Reshaping a nanobody against an NTF2 family protein

The target is a nuclear transport factor 2 (NTF2) family protein from a Chloroflexota bacterium, and the starting design is a 116-residue nanobody.

Target sequence: MQLSGDDRTAIQDLVSRYNMAHDTDDVDGWLDTFTEDATFITGRSRREGHAELREFFLHGGERLPNVRHITYNSVFEPIEGESERVMMHSDLLVFRADDPPVLVLTRRYHDTLRRDGGEWRFERREITAD

Starting design: QVQLVESGGGLVRTGGSLRLSCAASGSGISILVAKWYRQAPGLQREWIATIYPGGLIDYASSVEGRFTGSRENEETVYLYLNNLEPEDTAVYYCEVLDSDSLISYWGQGTQVTVSS

The two are predicted to dock like this:
């Protein structure tokens, strides 16, 4: 039920790797944060698996220049009877790294994380406006 | 079914001005980010401007100081074309990123023709 301190640290690292890969246009690094069968949901749009995720990353919308994705306020919800999955809800802030920095948008993440072979990855990531 | 409508193109003399608009019509788009492009015959499409939430706008160096973007609301953006030159002759397109789906949509384009 409760995540270990090591698990929480690993998940925080996963989140950082996702954001860093996104902000540096590293599609392979970004995909590596997802399970092979992952689901990615934005409103009514749904992507399943690395092939569709790659297409979304490269072509699903305009890549914004010079941004920083910052994930914050992560709250974990245990899944009853599960030791290798957890749900997580977070806030997303996206800034232009201008001088001064400019807040561009905010979103929320609703995630299911899965641990396979000692590695945590996103099994499901949903982005919502609230 | 998403419908983007660019309008405001036309024929204008060198030094003239036009206002282009890009509007969602119908179904449910809320414009998160809008981009303007142009394409002259036989050339590759050229990025012109990006209009962000909250009023931030980036411009290509080729049009900075002459073109001005603006956002009226979550369904409509504008591009003001000033001090037009024959080299500005092109079909102008908008691309919008829908706030909900994070999918981009393109309009059909509006022709701008600048005569000597």

All structures and outcomes here come from computation, and none was measured. Numbering is sequential along each chain and follows no antibody scheme.

The nanobody engages the target with all three binding loops. In CDR1, Leu32 rests on target Leu105, Val33 rests on target Leu64, and Lys35 forms a salt bridge with target Glu62. In CDR2, Pro53 sits against target Val104, while Leu56 and Asp58 meet target Arg96. CDR3 lies along target residues 42 to 44 and 60 to 62, and also reaches target Phe56 and Arg107. Each trial modifies the template, the best design so far, and is compared with it. Replacements are always in the nanobody.

Trial 1. V33L+P53I ranks lower than the template. Val33 and Pro53 contact target Leu64 and Val104, respectively, and the variant cannot be placed reliably. Both replacements stay hydrophobic, so size or shape may be at fault, or the loss of proline's rigidity.

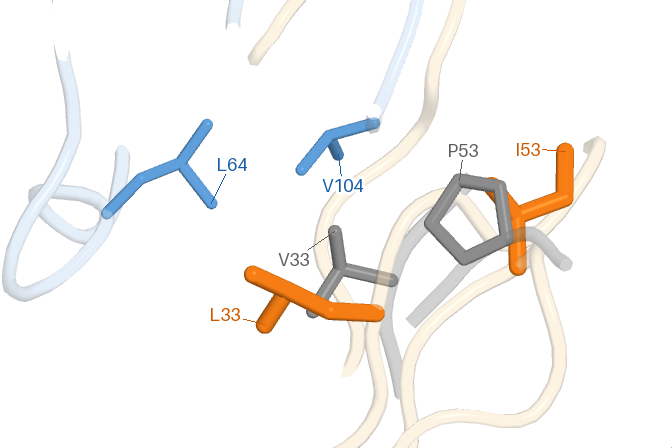
V33L+P53I beside target Leu64 and Val104, with old side chains in gray, new ones in orange and target residues in blue. Throughout, dashed lines are the polar contacts of just the one model drawn; only those that persist from model to model count as bonds in the text.

Trial 2. S104E is predicted to impair binding. Ser104 makes a backbone-to-backbone hydrogen bond with target Gly60. The new contacts are uncertain, but a glutamate here could bring negative charge uncomfortably near target Glu62.

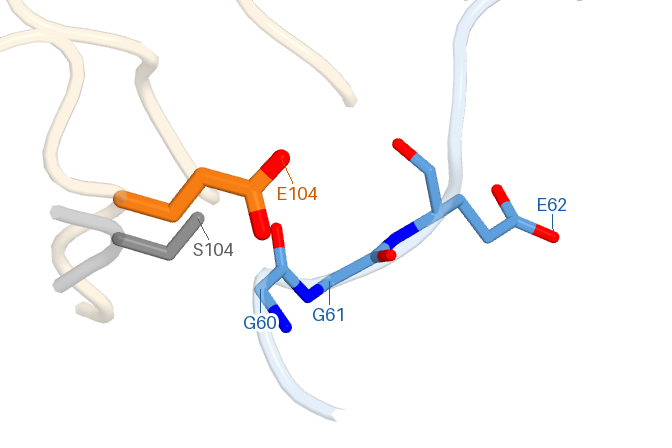
S104E with target Gly60, Gly61 and Glu62.

Trial 3. With L32I+D100V, the design ranks lower. Valine cannot keep the salt bridge from Asp100 to target Arg44, and isoleucine changes the shape presented to target Leu105. The modelled complex is unreliable, and either replacement could be responsible.

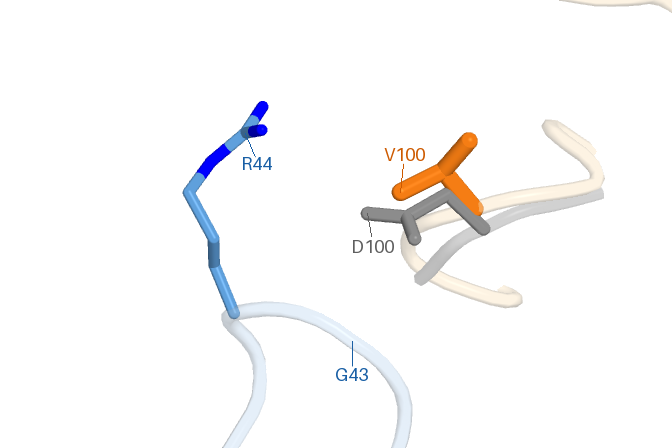
D100V, overlaid on the template's pose, near target Gly43 and Arg44.

Trial 4. L56S+D100T+S104R is predicted to impair binding. No clear binding mode emerges. Serine offers less surface than Leu56 for packing against target Arg96, threonine lacks the charge that pairs with target Arg44, and arginine adds bulk beside target Gly60. Their effects cannot be separated.

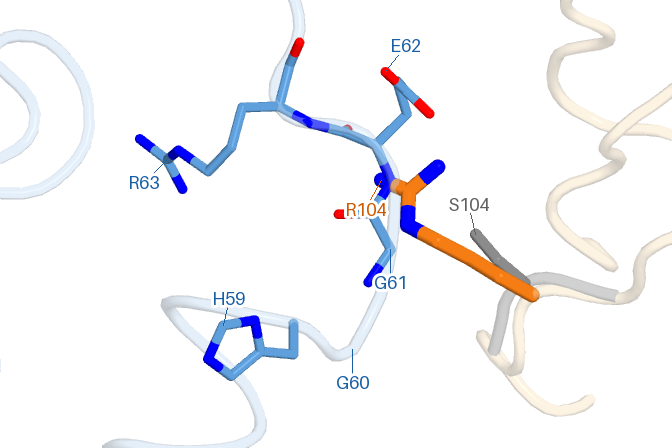
S104R on the template's pose, with target residues His59 to Arg63.

Trial 5. L97R ranks about level with the template, which is retained. Leu97 lies against target Gly61. Arginine's long aliphatic stem might substitute for it, but the variant's placement is too uncertain for contacts to explain the result.

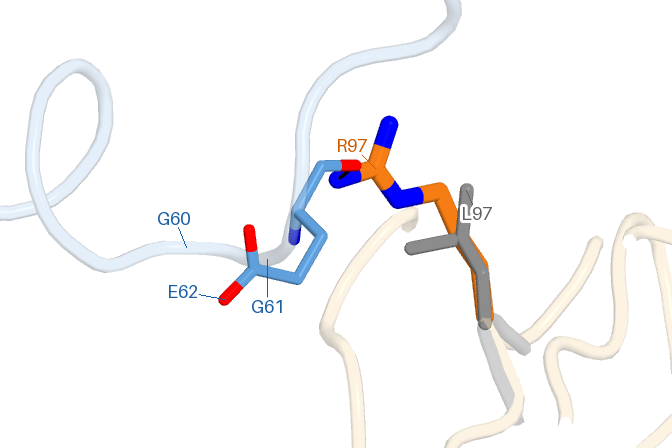
L97R next to target Gly60, Gly61 and Glu62.

Trial 6. The combination V33I+D58E+S104E ranks lower. It enlarges the residue on target Leu64 and lengthens the acid paired with target Arg96, and the resulting pose is unresolved. S104E was unfavorable alone, so the other two are not necessarily harmful.

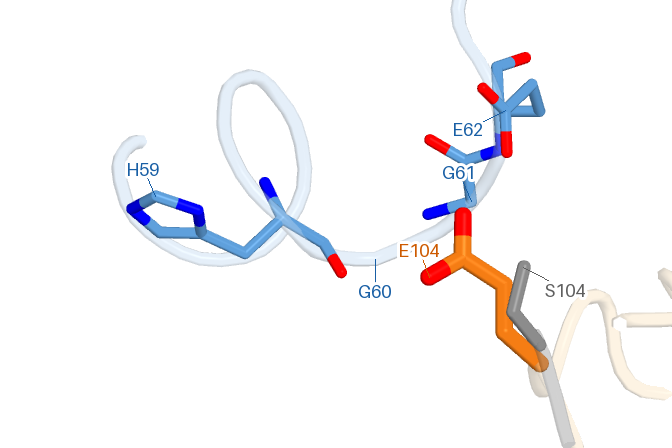
S104E superimposed on the template's pose, alongside target residues His59 to Glu62.

Trial 7. L97K+L102Q is predicted to impair binding. Leu102 nestles against target Thr42 and Phe56, where a polar amide is probably a poor substitute. Since position 97 tolerated another positive residue, suspicion falls on L102Q, though it is not tested alone and the new contacts are unknown.

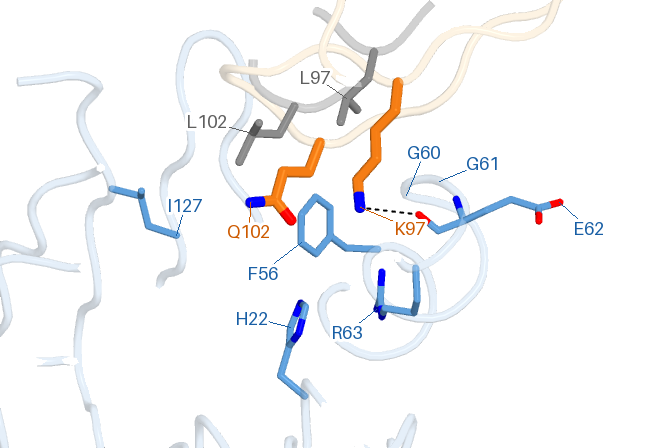
L97K+L102Q among target residues including Phe56, Gly61, Glu62 and Ile127.

Trial 8. D100G, made alone, ranks lower. Asp100 bonds through its backbone to target Gly43 and pairs its carboxylate with target Arg44. The variant has no dependable pose, but glycine, like valine and threonine before it, cannot form that salt bridge. It may also loosen the loop.

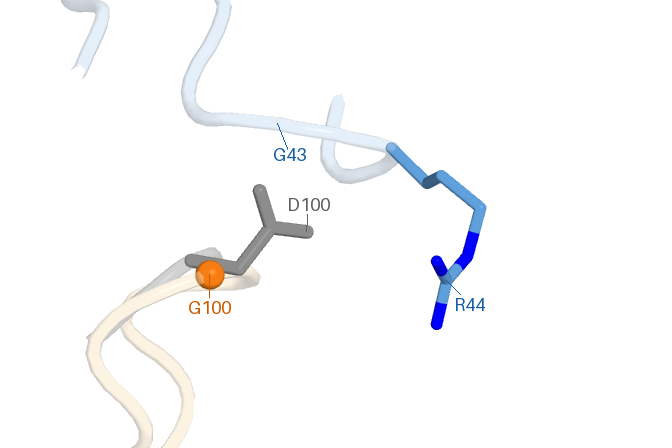
D100G laid over the template's pose at target Gly43 and Arg44.

Trial 9. Together, Y52P+S99Q+S104D are predicted to impair binding. In the template, Tyr52 grazes target Leu64, Pro65 and Arg96, and Ser99 hydrogen bonds to target Arg107. Without a trustworthy model, several causes remain open: proline may distort CDR2, glutamine may be too long, and position 104 again carries an acid.

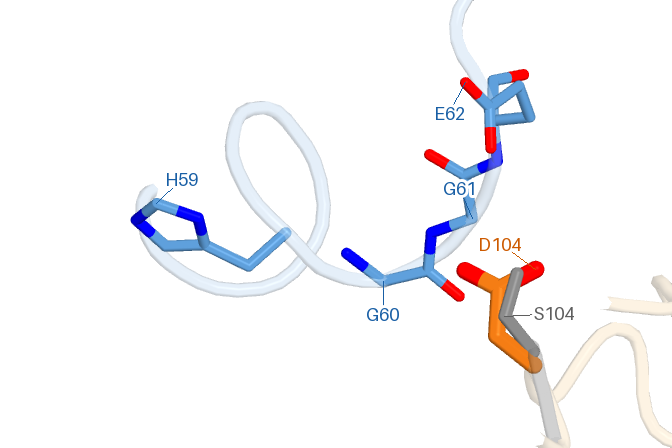
S104D placed on the template's pose, near target residues His59 to Glu62.

Trial 10. L56Q+E95Q+I103Y ranks higher and becomes the template. Ile103 only skimmed the target, whereas Tyr103 packs against target Phe56, His59 and Gly60 and hydrogen bonds to target Glu55. Gln95 makes no stable contact but removes a negative charge close to target Glu62. Gln56 touches target Arg96 more lightly than leucine did.

Elsewhere, Asp98 gains a salt bridge to target Arg44, Lys35 trades packing on target Glu62 for a hydrogen bond to the backbone of target Arg63, and Leu102 exchanges target Phe56 for target Ile127. Fuller contact at 103 and less repulsion at 95 are plausible causes, though neither is isolated.

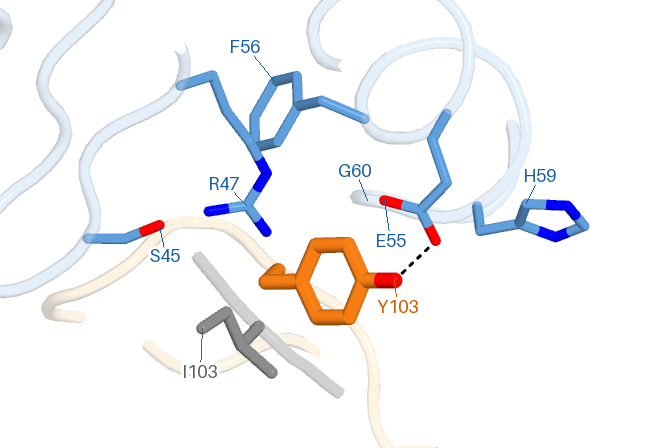
I103Y with target Ser45, Arg47, Glu55, Phe56, His59 and Gly60.

Trial 11. S101L ranks far lower than the new template. Ser101 hydrogen bonds through its backbone to target Thr42, which requires a close approach. The variant cannot be positioned with confidence, and there may simply be no room for leucine.

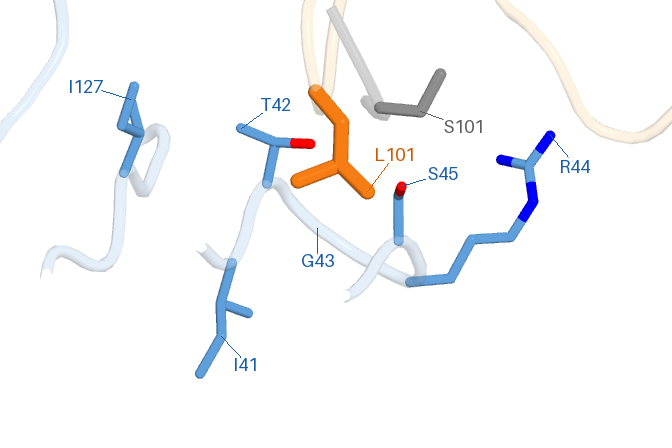
S101L overlaid on the template's pose, with target residues Ile41 to Ser45 and Ile127.

Trial 12. I29L+K35R is predicted to improve binding, and both replacements are carried forward. Position 29 has no lasting target contact before or after. Lys35 bonded to the backbone of target Arg63, whereas Arg35 lies against target Leu64. CDR2 also gains packing, with Tyr52 on target Val102 and Val104, and Gln56 on target Val102. Arginine's broader surface may help seat the nanobody, although an indirect effect of Leu29 remains possible.

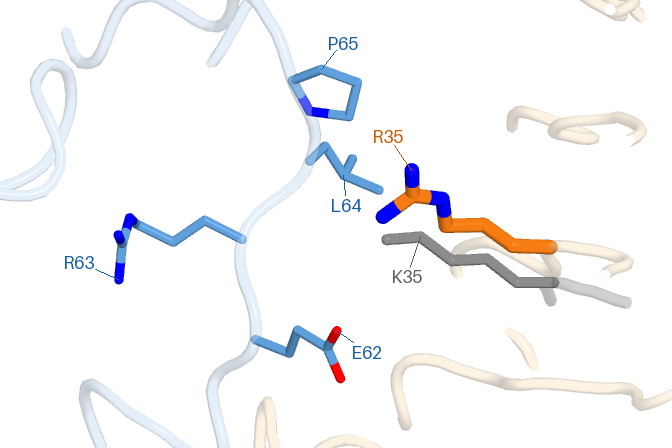
K35R beside target Glu62, Arg63, Leu64 and Pro65.

Trial 13. R35Y is predicted to impair binding severely. Arg35 rests on target Leu64, and no convincing pose is found with tyrosine. Bulk alone seems insufficient: this target loop, with its backbone carbonyls and acidic Glu62, probably suits a flexible, positive side chain.

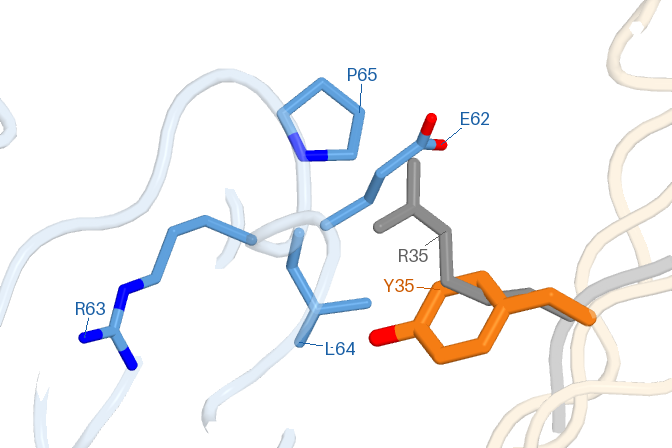
R35Y with target residues Glu62 to Pro65.

Trial 14. The variant P53I+D100E+L102I ranks much lower. It alters residues contacting target Val104, Arg44, Thr42 and Ile127, and its own contacts are undetermined. D100E preserves charge and L102I preserves hydrophobicity, so exact geometry may matter. However, P53I was also part of the setback in trial 1 and could account for the loss.

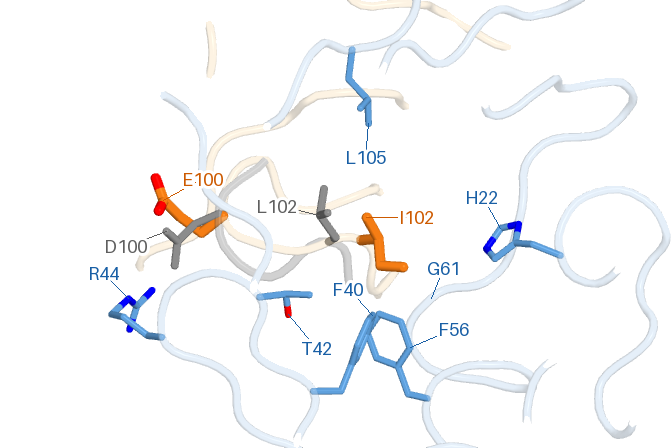
D100E+L102I on the template's pose, near target residues including Thr42, Arg44 and Phe56.

Trial 15. Y52R+P53G+S99D is predicted to impair binding greatly. Tyr52 and Pro53 together cover target Val102 and Val104, and Tyr52 also contacts target Arg96, which could repel an incoming arginine. Aspartate might seem a match for target Arg107, the partner of Ser99, but it cannot be judged in this company and without a reliable structure.

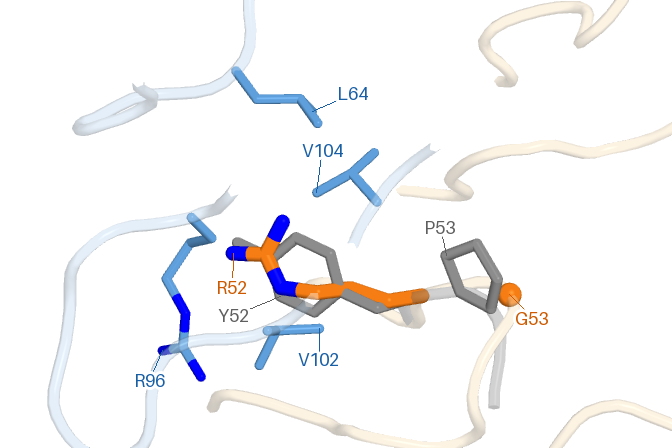
Y52R+P53G superimposed on the template's pose, with target Leu64, Arg96, Val102 and Val104.

Trial 16. Y103E ranks far higher and becomes the template. Tyr103 lay against target Arg47, Glu55, Phe56 and Gly60, with a hydrogen bond to that glutamate. Glu103 keeps contact with target Phe56, forms a salt bridge with target Arg47, and both touches and hydrogen bonds to target Ser45. In addition, Arg35 bonds to the backbone of target Arg63, and framework Tyr37 to target Glu62. This lone replacement earns the credit, probably because its carboxylate complements both a positive charge and a hydroxyl.

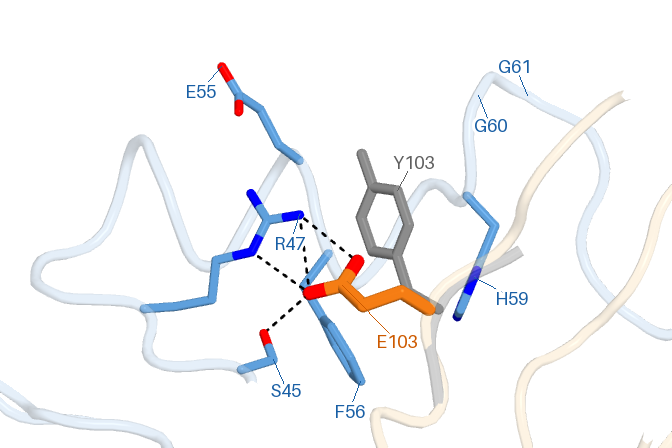
Y103E among target residues including Ser45, Arg47, Glu55 and Phe56.

Trial 17. With L32A+D58P, the design ranks lower. Alanine no longer reaches target Leu105, and proline touches target Arg96 without the salt bridge that aspartate made. Either loss could explain the decline.

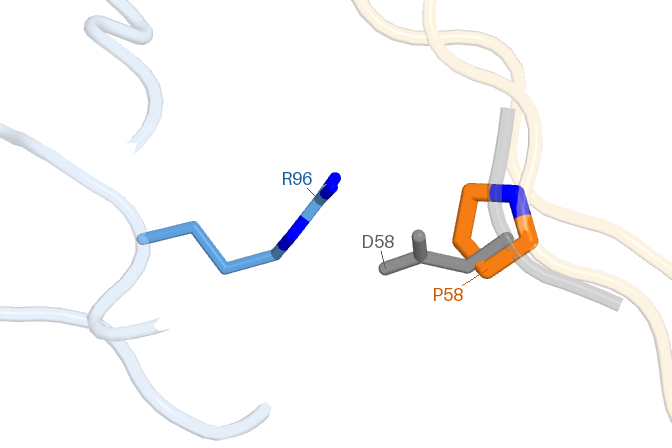
D58P beside target Arg96.

Trial 18. R35K+Q95E+E103V is predicted to impair binding sharply. Val103 only brushes the target and gives up the polar bonds to target Ser45 and Arg47. Lys35 keeps the bond to target Arg63 but loses contact with target Leu64. Glu95 drops the hydrogen bond that Gln95 makes to the backbone of target Glu62 in this template, and the nanobody's Tyr37 and Arg45 also let go of that residue. The loss of Glu103 probably matters, and renewed repulsion at 95 may add to it.

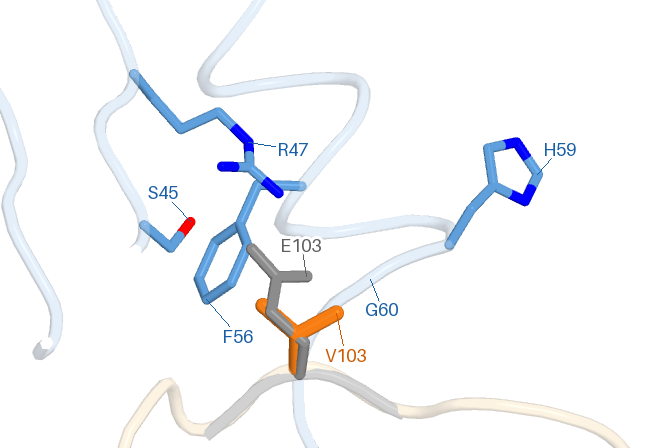
E103V with target Ser45, Arg47, Phe56, His59 and Gly60.

The best design is that of trial 16. It carries I29L+K35R+L56Q+E95Q+I103E, ranks far higher than the starting design, and has a confidently predicted interface.

Final design: QVQLVESGGGLVRTGGSLRLSCAASGSGLSILVARWYRQAPGLQREWIATIYPGGQIDYASSVEGRFTGSRENEETVYLYLNNLEPEDTAVYYCQVLDSDSLESYWGQGTQVTVSS

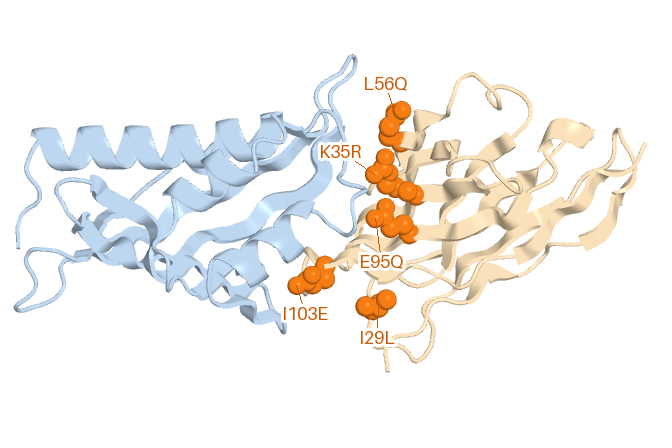
The final complex, with the target in pale blue, the nanobody in pale orange and side chains that differ from the start as orange spheres.

The predictions favor a binder that matches this target's charges site by site. Acids face the target's arginines: Glu103, the best-supported replacement, at target Arg47, Asp98 and Asp100 at target Arg44, and Asp58 at target Arg96. Around target residues Glu62 to Leu64, they favor positive or neutral partners, namely Arg35, Gln95 and framework Tyr37, Arg45 and Trp106.

Hydrophobic packing comes from the nanobody's Leu32, Val33, Tyr52, Pro53 and Leu102, although these were varied only in combinations. Small serines at 99, 101 and 104 supply close hydrogen bonds. The clearest changes to avoid are tyrosine at 35, leucine at 101, glutamate at 104 and loss of the aspartate at 100.